# Tuning a minibinder against a flavodoxin-like protein

The target is a flavodoxin-like domain-containing protein from Chloroflexota, possibly one domain of a longer chain: MRVLMVYASWFGHNREVARIIADRLSPYASHVICAPVTSVTASDTIGCDMLVLGSFTHAHHASWRMRHLVATIPERRLKRMAIAVFGTQTVDERPSGIDDLVNALAERGARLVVPPLRVILPAPDFVPWSKITSAERAKIDAFVQALVHQLETELIGR

The starting design is a helical minibinder of 85 residues: MPGEPSAAEELYDAVLNAPETPDSRGAAEEFLDGMQASEEETFEYFARQIAAYRERQGLPALSREDARELFRAHREAIEEVLARR

The site is made mostly of target loops rich in aromatic side chains. Binder helix 1 lies against the target's Phe11 and Val127 to Trp129. Helix 2 covers the target's Trp10 and Phe56 and reaches its Ser63, Trp64 and Arg65. Helix 3 runs past the target's His58 to His60, Thr90, Glu93 and Pro122 to Phe126, while helix 4 touches the target's Trp10 and Phe126.

All structures and effects on binding here come from computational prediction, so treat them as plausible guesses rather than measurements. Each round mutates the current lead, the best design so far, and is judged against it. Residues belong to the binder unless identified as the target's.

## Gln49 and the helix 2 face

Round 1 combines Glu9Val, Gln49Leu and Asp66Glu, which together are predicted to destabilize the complex severely. The variant has no reliable pose, so its contacts cannot be read. In the current lead, Gln49 rests on the target's Pro124 and Phe126, while Glu9 and Asp66 make no lasting contact. Removing a polar group at 49 may matter, but the mutations cannot be separated.

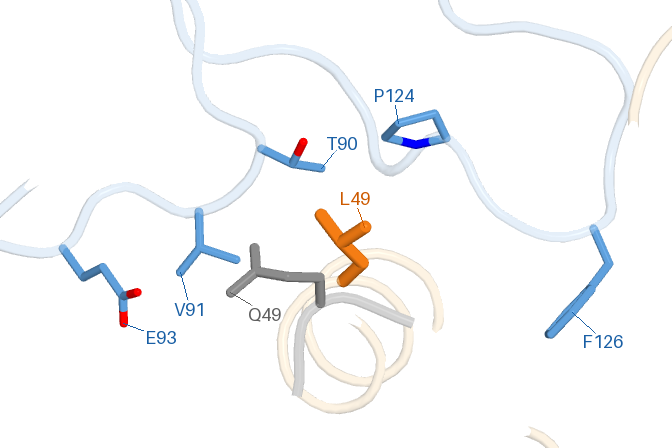
Gln49Leu near the target's Thr90, Glu93, Pro124 and Phe126, with the old side chain gray, the new one orange and target residues blue. Each close-up shows one of several predicted models, with close polar atoms joined by dashes; the discussion ignores those that don't recur across predictions.

In round 2, Met35Val is predicted to destabilize the complex greatly. Neither side chain at this helix 2 position holds a contact with the target, yet nearby Phe31 loses its packing against the target's Phe56 and Phe126. Valine is short, branched close to the backbone and less suited to helices, so it may disturb the structure that presents Phe31.

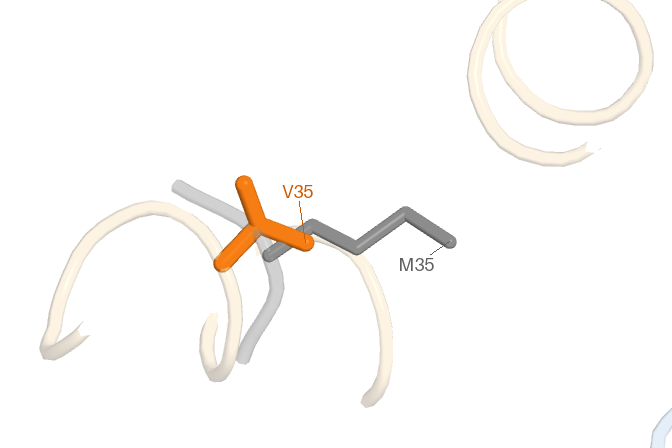
Met35Val, with no target residue close enough to be drawn.

Round 3 tries Glu29Gln, which is predicted to leave the stability of the complex about the same. Glu29, on helix 2, only grazes the target's Arg65, and glutamine has no steady partner. The charge seems to contribute little here, and the starting design remains the current lead.

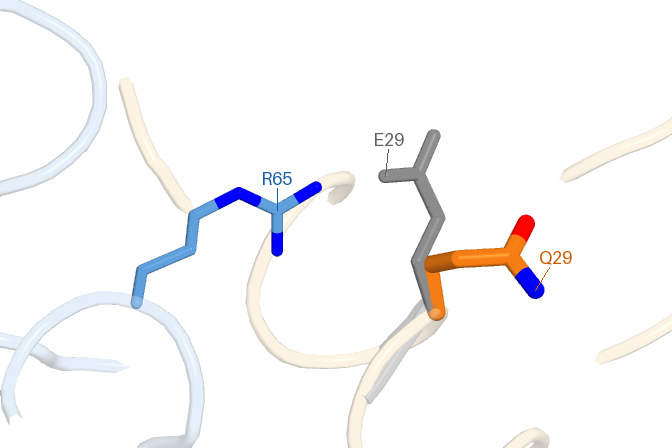
Glu29Gln beside the target's Arg65.

Round 4 brings Ala14Val, Ser24Leu and Glu30Leu, and the prediction is a strongly destabilized complex. No trustworthy pose emerges. In the current lead, Ala14 fits against the target's Pro128 and Trp129, and Ser24 against its Trp10, so larger side chains could crowd either spot. Glu30 hydrogen-bonds to the target's Ser63 and the backbone of its Trp64, which leucine cannot do. Any of these could contribute.

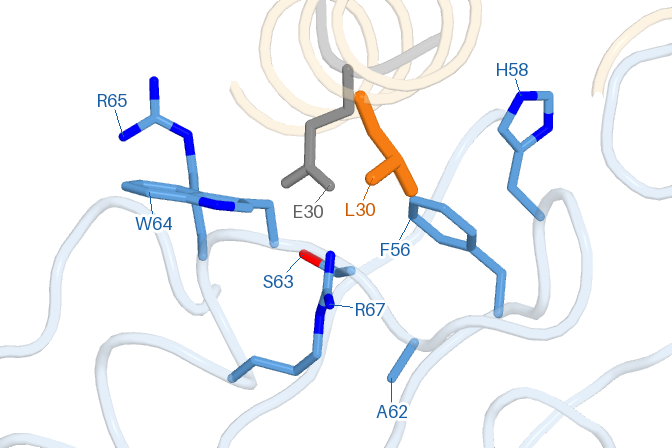
Glu30Leu among the target's Phe56, Ser63, Trp64 and Arg65.

Glu30Asn, in round 5, is predicted to destabilize the complex. Asparagine keeps the hydrogen bond to the target's Trp64 backbone and still lies against its Phe56 and Trp64, but loses contact with its Ser63 and Arg65. Elsewhere, Phe31 leaves the target's Phe56 and Tyr45 gains its Phe126. A shorter, neutral side chain apparently does only part of glutamate's job.

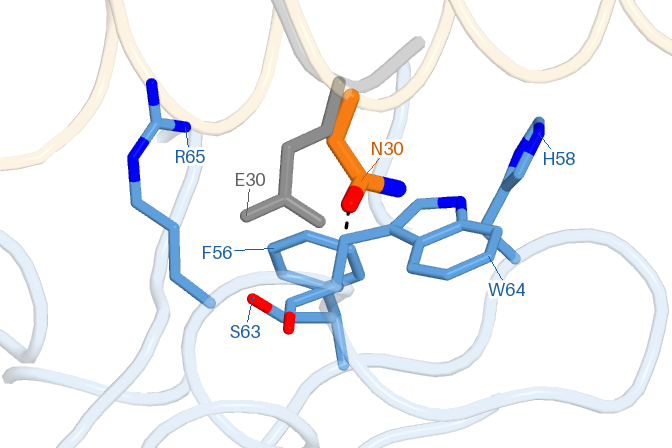
Glu30Asn with the target's Phe56, Ser63, Trp64 and Arg65.

## Helix 3 and the target's Phe126 loop

Round 6 makes Ala27Leu, Tyr45Met and Gln49Thr, a set predicted to destabilize the complex sharply. The binder cannot be placed with confidence. In the current lead, Ala27 sits against the target's Trp10 and Phe56, where leucine may not fit. Tyr45 lies along the target's His58 to His60 and hydrogen-bonds to its Thr57 backbone, using a ring and hydroxyl that methionine lacks. Threonine would also shorten the reach of position 49. The blame cannot be divided among them.

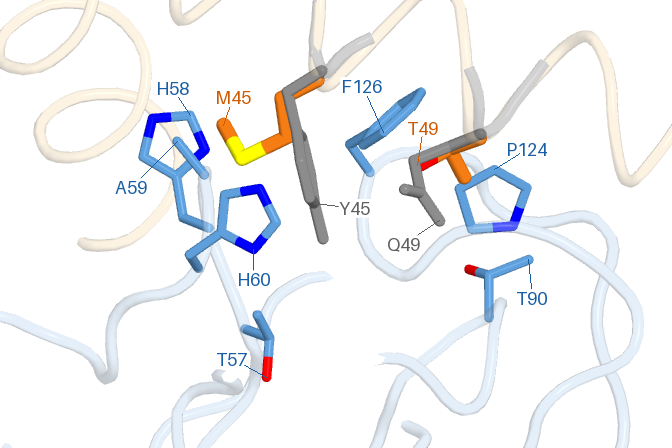
Tyr45Met and Gln49Thr, laid onto the earlier design's pose, near the target's Thr57 to His60, Pro124 and Phe126.

With Phe46Tyr, round 7 is predicted to destabilize the complex. Both rings pack against the target's Phe126, so the contacts do not explain the loss. One possibility is that the added hydroxyl enters a nonpolar space without a partner to replace the water it sheds.

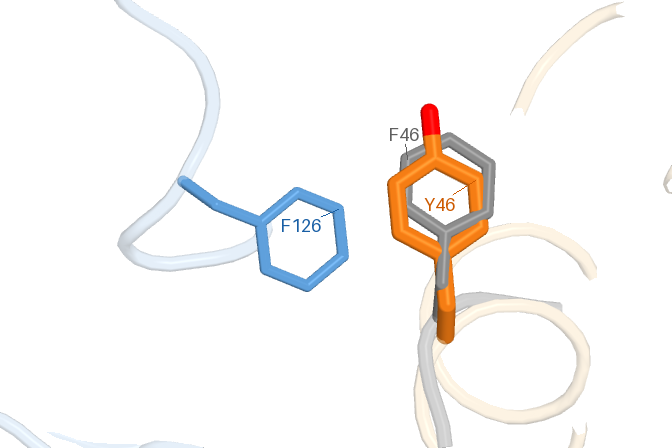
Phe46Tyr next to the target's Phe126.

Round 8 tests Tyr53Met, which is predicted to stabilize the complex. Methionine touches the same target residues as tyrosine, Ala123, Pro124 and Trp129, and Arg56 gains packing against the target's Pro122. A flexible nonpolar chain may settle more easily along this loop, although the contacts differ little. This variant becomes the current lead.

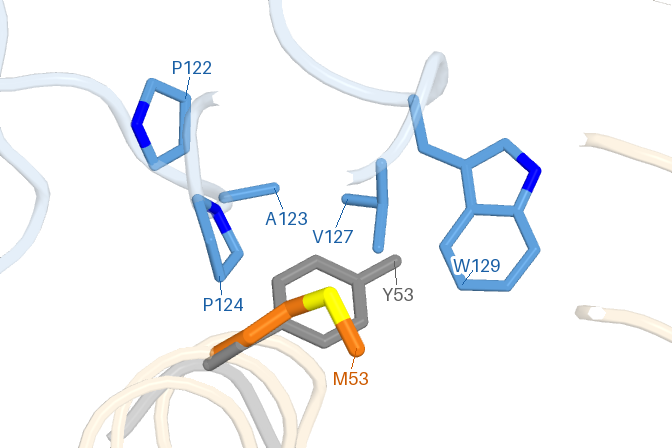
Tyr53Met against the target's Pro122, Ala123, Pro124 and Trp129.

Asp23Ile, Phe46Tyr and Ile50Leu come together in round 9 and are predicted to destabilize the complex heavily. The pose is too uncertain to interpret. In the current lead, Asp23 forms a salt bridge with the target's Arg15 and touches its Pro36, while Phe46 and Ile50 both meet its Phe126. Isoleucine cannot keep that salt bridge, and Phe46Tyr is already unfavorable alone, but neither is established as the main cause.

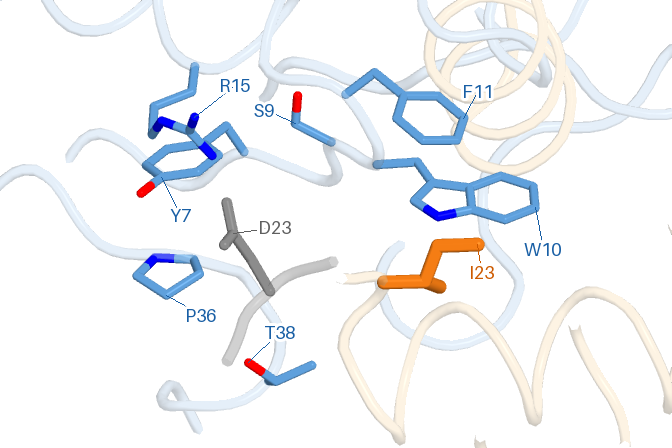
Asp23Ile, laid onto the earlier design's pose, near the target's Ser9, Arg15, Pro36 and Thr38.

## Helix 1 and the patch around the target's Thr90 and Glu93

In round 10, Leu11Phe is predicted to destabilize the complex by a wide margin. Phenylalanine keeps leucine's contacts with the target's Val127 and Trp129, and hydrogen bonds even appear from Asp23 to the target's Thr38 and from Gln49 to its Thr90. These contacts do not account for the outcome. The larger ring may strain the packing of helix 1, a reminder that extra contacts need not mean a better design.

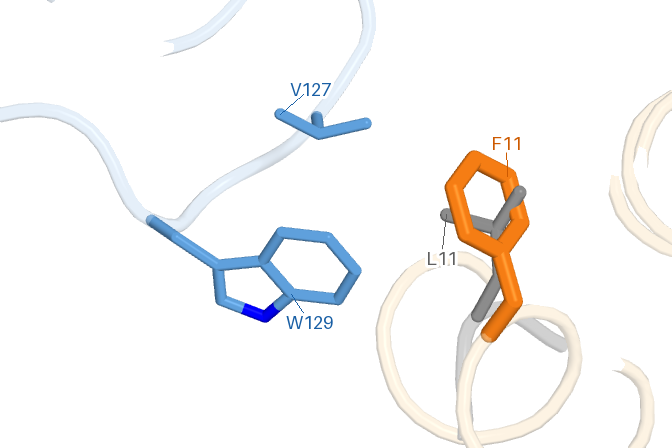
Leu11Phe beside the target's Val127 and Trp129.

Round 11 combines Gln49Glu, Met53Tyr and Asp66Glu, and together they are predicted to stabilize the complex. In the current lead, Gln49 hydrogen-bonds to the target's Glu93. Glu49 bonds to the target's Thr90 instead and stays against its Pro124 and Phe126, despite lying near the like charge of Glu93. The restored Tyr53 meets the target's Pro122, Ala123 and Trp129, while Glu66 has no stable contact.

The neighbors rearrange too. Tyr45 gains hydrogen bonds to the target's Ala59 backbone and Glu93, and packs on the latter. Arg48 loses its salt bridge to the target's Glu93, and Arg56 lets go of its Thr90. This round alone cannot credit any one mutation, and all three pass into the current lead.

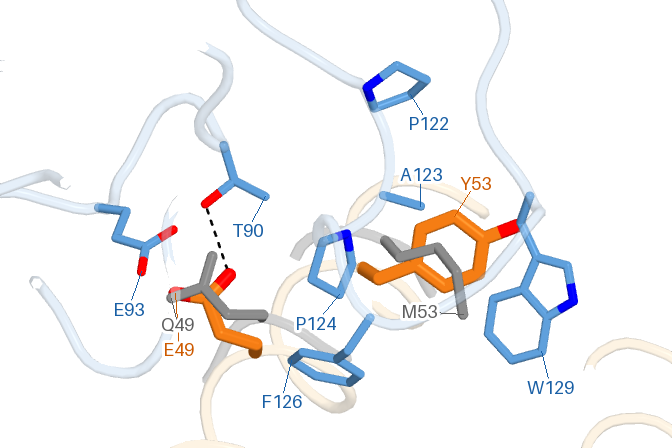
Gln49Glu and Met53Tyr with the target's Thr90, Glu93, Pro122 to Pro124, Phe126 and Trp129.

Round 12 introduces Phe31Ile, Tyr45Leu and Phe46Tyr, with a large destabilization of the complex predicted. No dependable pose is found. In the current lead, Phe31 spans the target's Trp10, His58 and Phe126, and Tyr45 combines packing with its new hydrogen bonds. Smaller aliphatic side chains would plausibly cover less of this aromatic surface, though Phe46Tyr clouds the comparison.

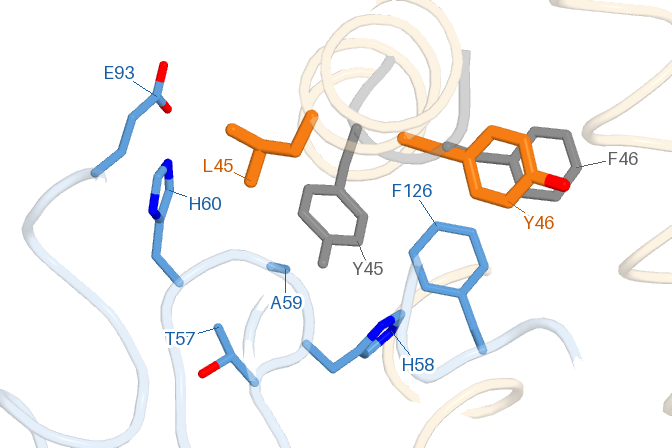
Tyr45Leu and Phe46Tyr near the target's His58, Ala59, Glu93 and Phe126.

Leu11Asp, in round 13, is predicted to destabilize the complex greatly. Aspartate still touches the target's Trp129 but loses its Val127. Farther off, Ser24 separates from the target's Trp10 and Tyr45 from its Glu93. A short, charged side chain is a poor match for a greasy patch. Taken with round 10, this suggests that position 11 depends on both size and nonpolar character.

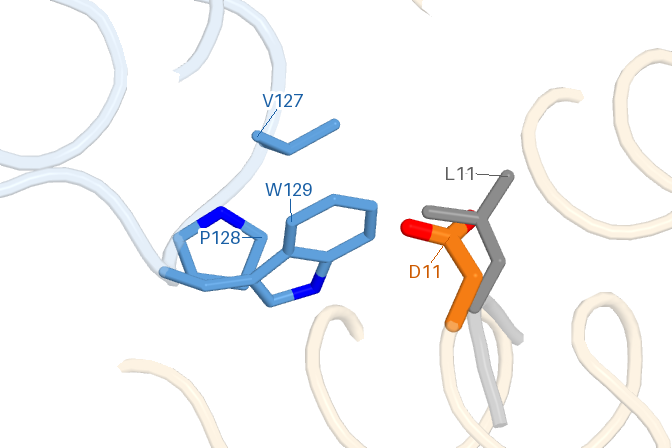
Leu11Asp near the target's Val127, Pro128 and Trp129.

Round 14 makes the single reversion Glu49Gln, which is predicted to destabilize the complex. Glutamine keeps the hydrogen bond to the target's Thr90 and the packing on its Pro124 and Phe126, and Arg48 regains its salt bridge with the target's Glu93. However, Tyr45 gives up the target's Ala59 backbone and Glu93, returning to its Thr57 backbone. This isolates a contribution from Glu49, perhaps through the arrangement it favors for Tyr45. Judging by like charges alone would have suggested the opposite result.

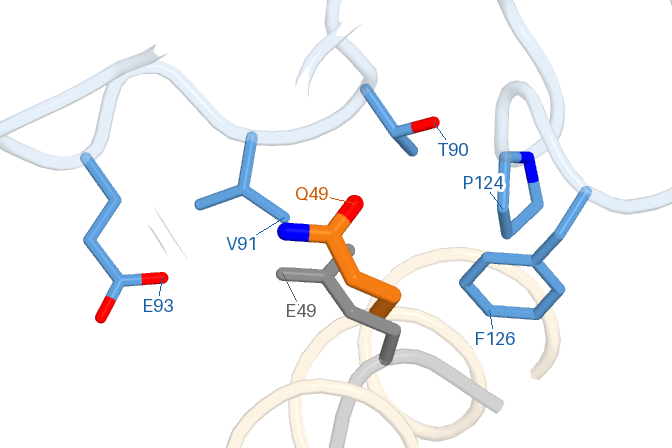
Glu49Gln with the target's Thr90, Glu93, Pro124 and Phe126.

## Around the target's Trp64, Phe126 and Trp10

For Glu30Ser, round 15 predicts a severely destabilized complex. The binder has no convincing placement. In the current lead, Glu30 hydrogen-bonds to the target's Ser63 and the backbone of its Trp64 and Arg65, and forms a salt bridge with that arginine. Exposed backbone NH groups near a positive charge make a natural seat for a carboxylate. Serine is probably too short to reach it, consistent with the milder loss for asparagine.

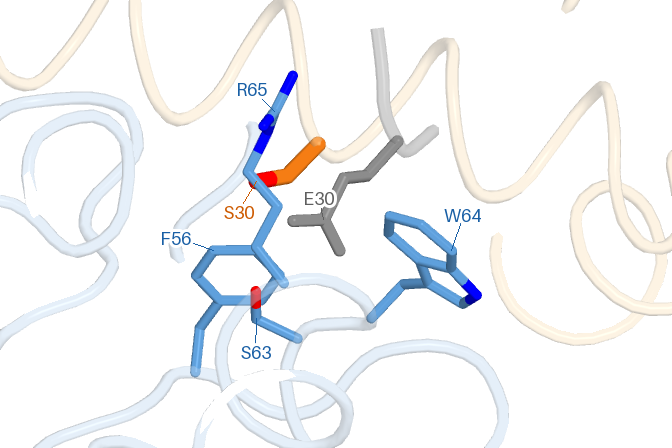
Glu30Ser near the target's Phe56, Ser63, Trp64 and Arg65.

Round 16 tries Glu49Phe, and it is predicted to destabilize the complex strongly. The pose is again unreliable. A phenyl ring might seem suited to the target's Pro124 and Phe126, but it cannot hydrogen-bond to the target's Thr90 and may crowd its neighbors. The position appears to need a slender side chain with a polar tip.

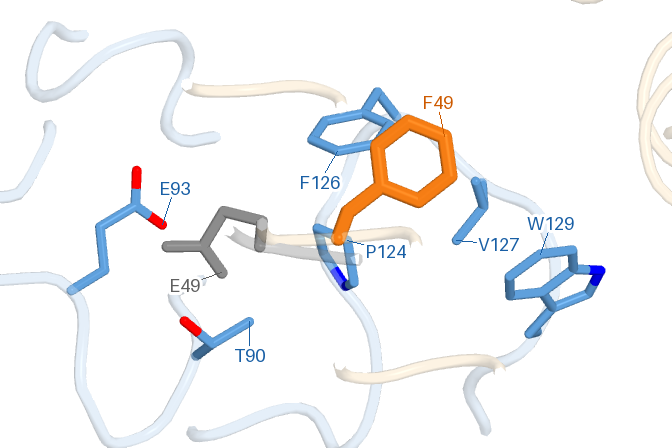
Glu49Phe, laid onto the earlier design's pose, near the target's Thr90, Glu93, Pro124 and Phe126.

In round 17, Glu29Phe is predicted to stabilize the complex. In the current lead, Glu29 has a salt bridge with the target's Arg65, which phenylalanine trades for packing against the target's Trp64. Val15 also gains contact with the target's Phe11, and Thr21 and Pro22 with its Arg15. Since glutamine changes little in round 3, the benefit probably comes from covering the tryptophan with a ring more than from removing the charge. Phe29 joins the current lead.

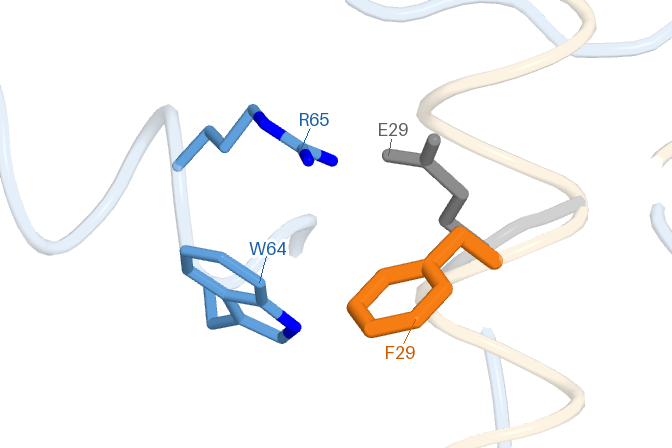
Glu29Phe beside the target's Trp64 and Arg65.

Ala27Gly, in round 18, is predicted to destabilize the complex drastically. No credible pose remains. Alanine's methyl group nestles against the target's Trp10 and Phe56, and glycine both removes it and makes a helix more flexible. Either effect could explain why so small a change costs so much.

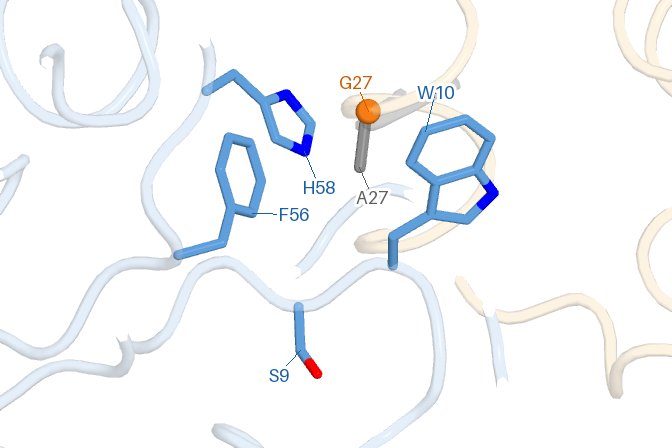
Ala27Gly, laid onto the earlier design's pose, near the target's Trp10, Phe56 and His58.

## What this target wants from a binder

The best design comes from round 17 and differs from the start by Glu29Phe, Gln49Glu and Asp66Glu. Its modelled interface is confident, and it is predicted to form a far more stable complex than the starting design.

Its sequence is: MPGEPSAAEELYDAVLNAPETPDSRGAAFEFLDGMQASEEETFEYFAREIAAYRERQGLPALSREEARELFRAHREAIEEVLARR

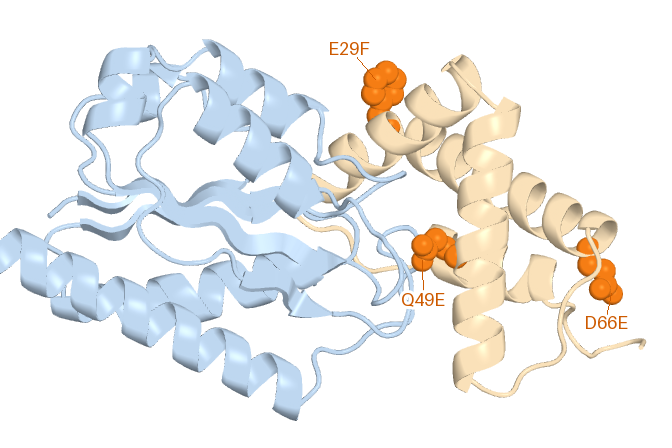
The whole final complex, with the target pale blue, the binder pale orange and side chains that differ from the start as orange spheres.

The predictions favor closely fitted nonpolar side chains on the target's exposed rings: Leu11 against its Val127 and Trp129, Ala27 against its Trp10 and Phe56, Phe29 on its Trp64 and Phe46 on its Phe126. Phe31 and Tyr45 also make broad contacts, though neither is tested alone. Position 53 accepts methionine or tyrosine, with methionine preferred in the only direct comparison.

Among polar groups, the predictions favor glutamate at 30, reaching the target's Ser63 to Arg65, and glutamate at 49, bonding to its Thr90 while Tyr45 engages its Ala59 and Glu93. Glu66 is carried along without evidence of a benefit of its own.

They disfavor shortening Glu30, putting a large ring or an acid at 11, a ring at 49, a hydroxyl on Phe46 or glycine at 27. They also favor keeping methionine over valine at 35, a position that seems to support the interface without touching the target.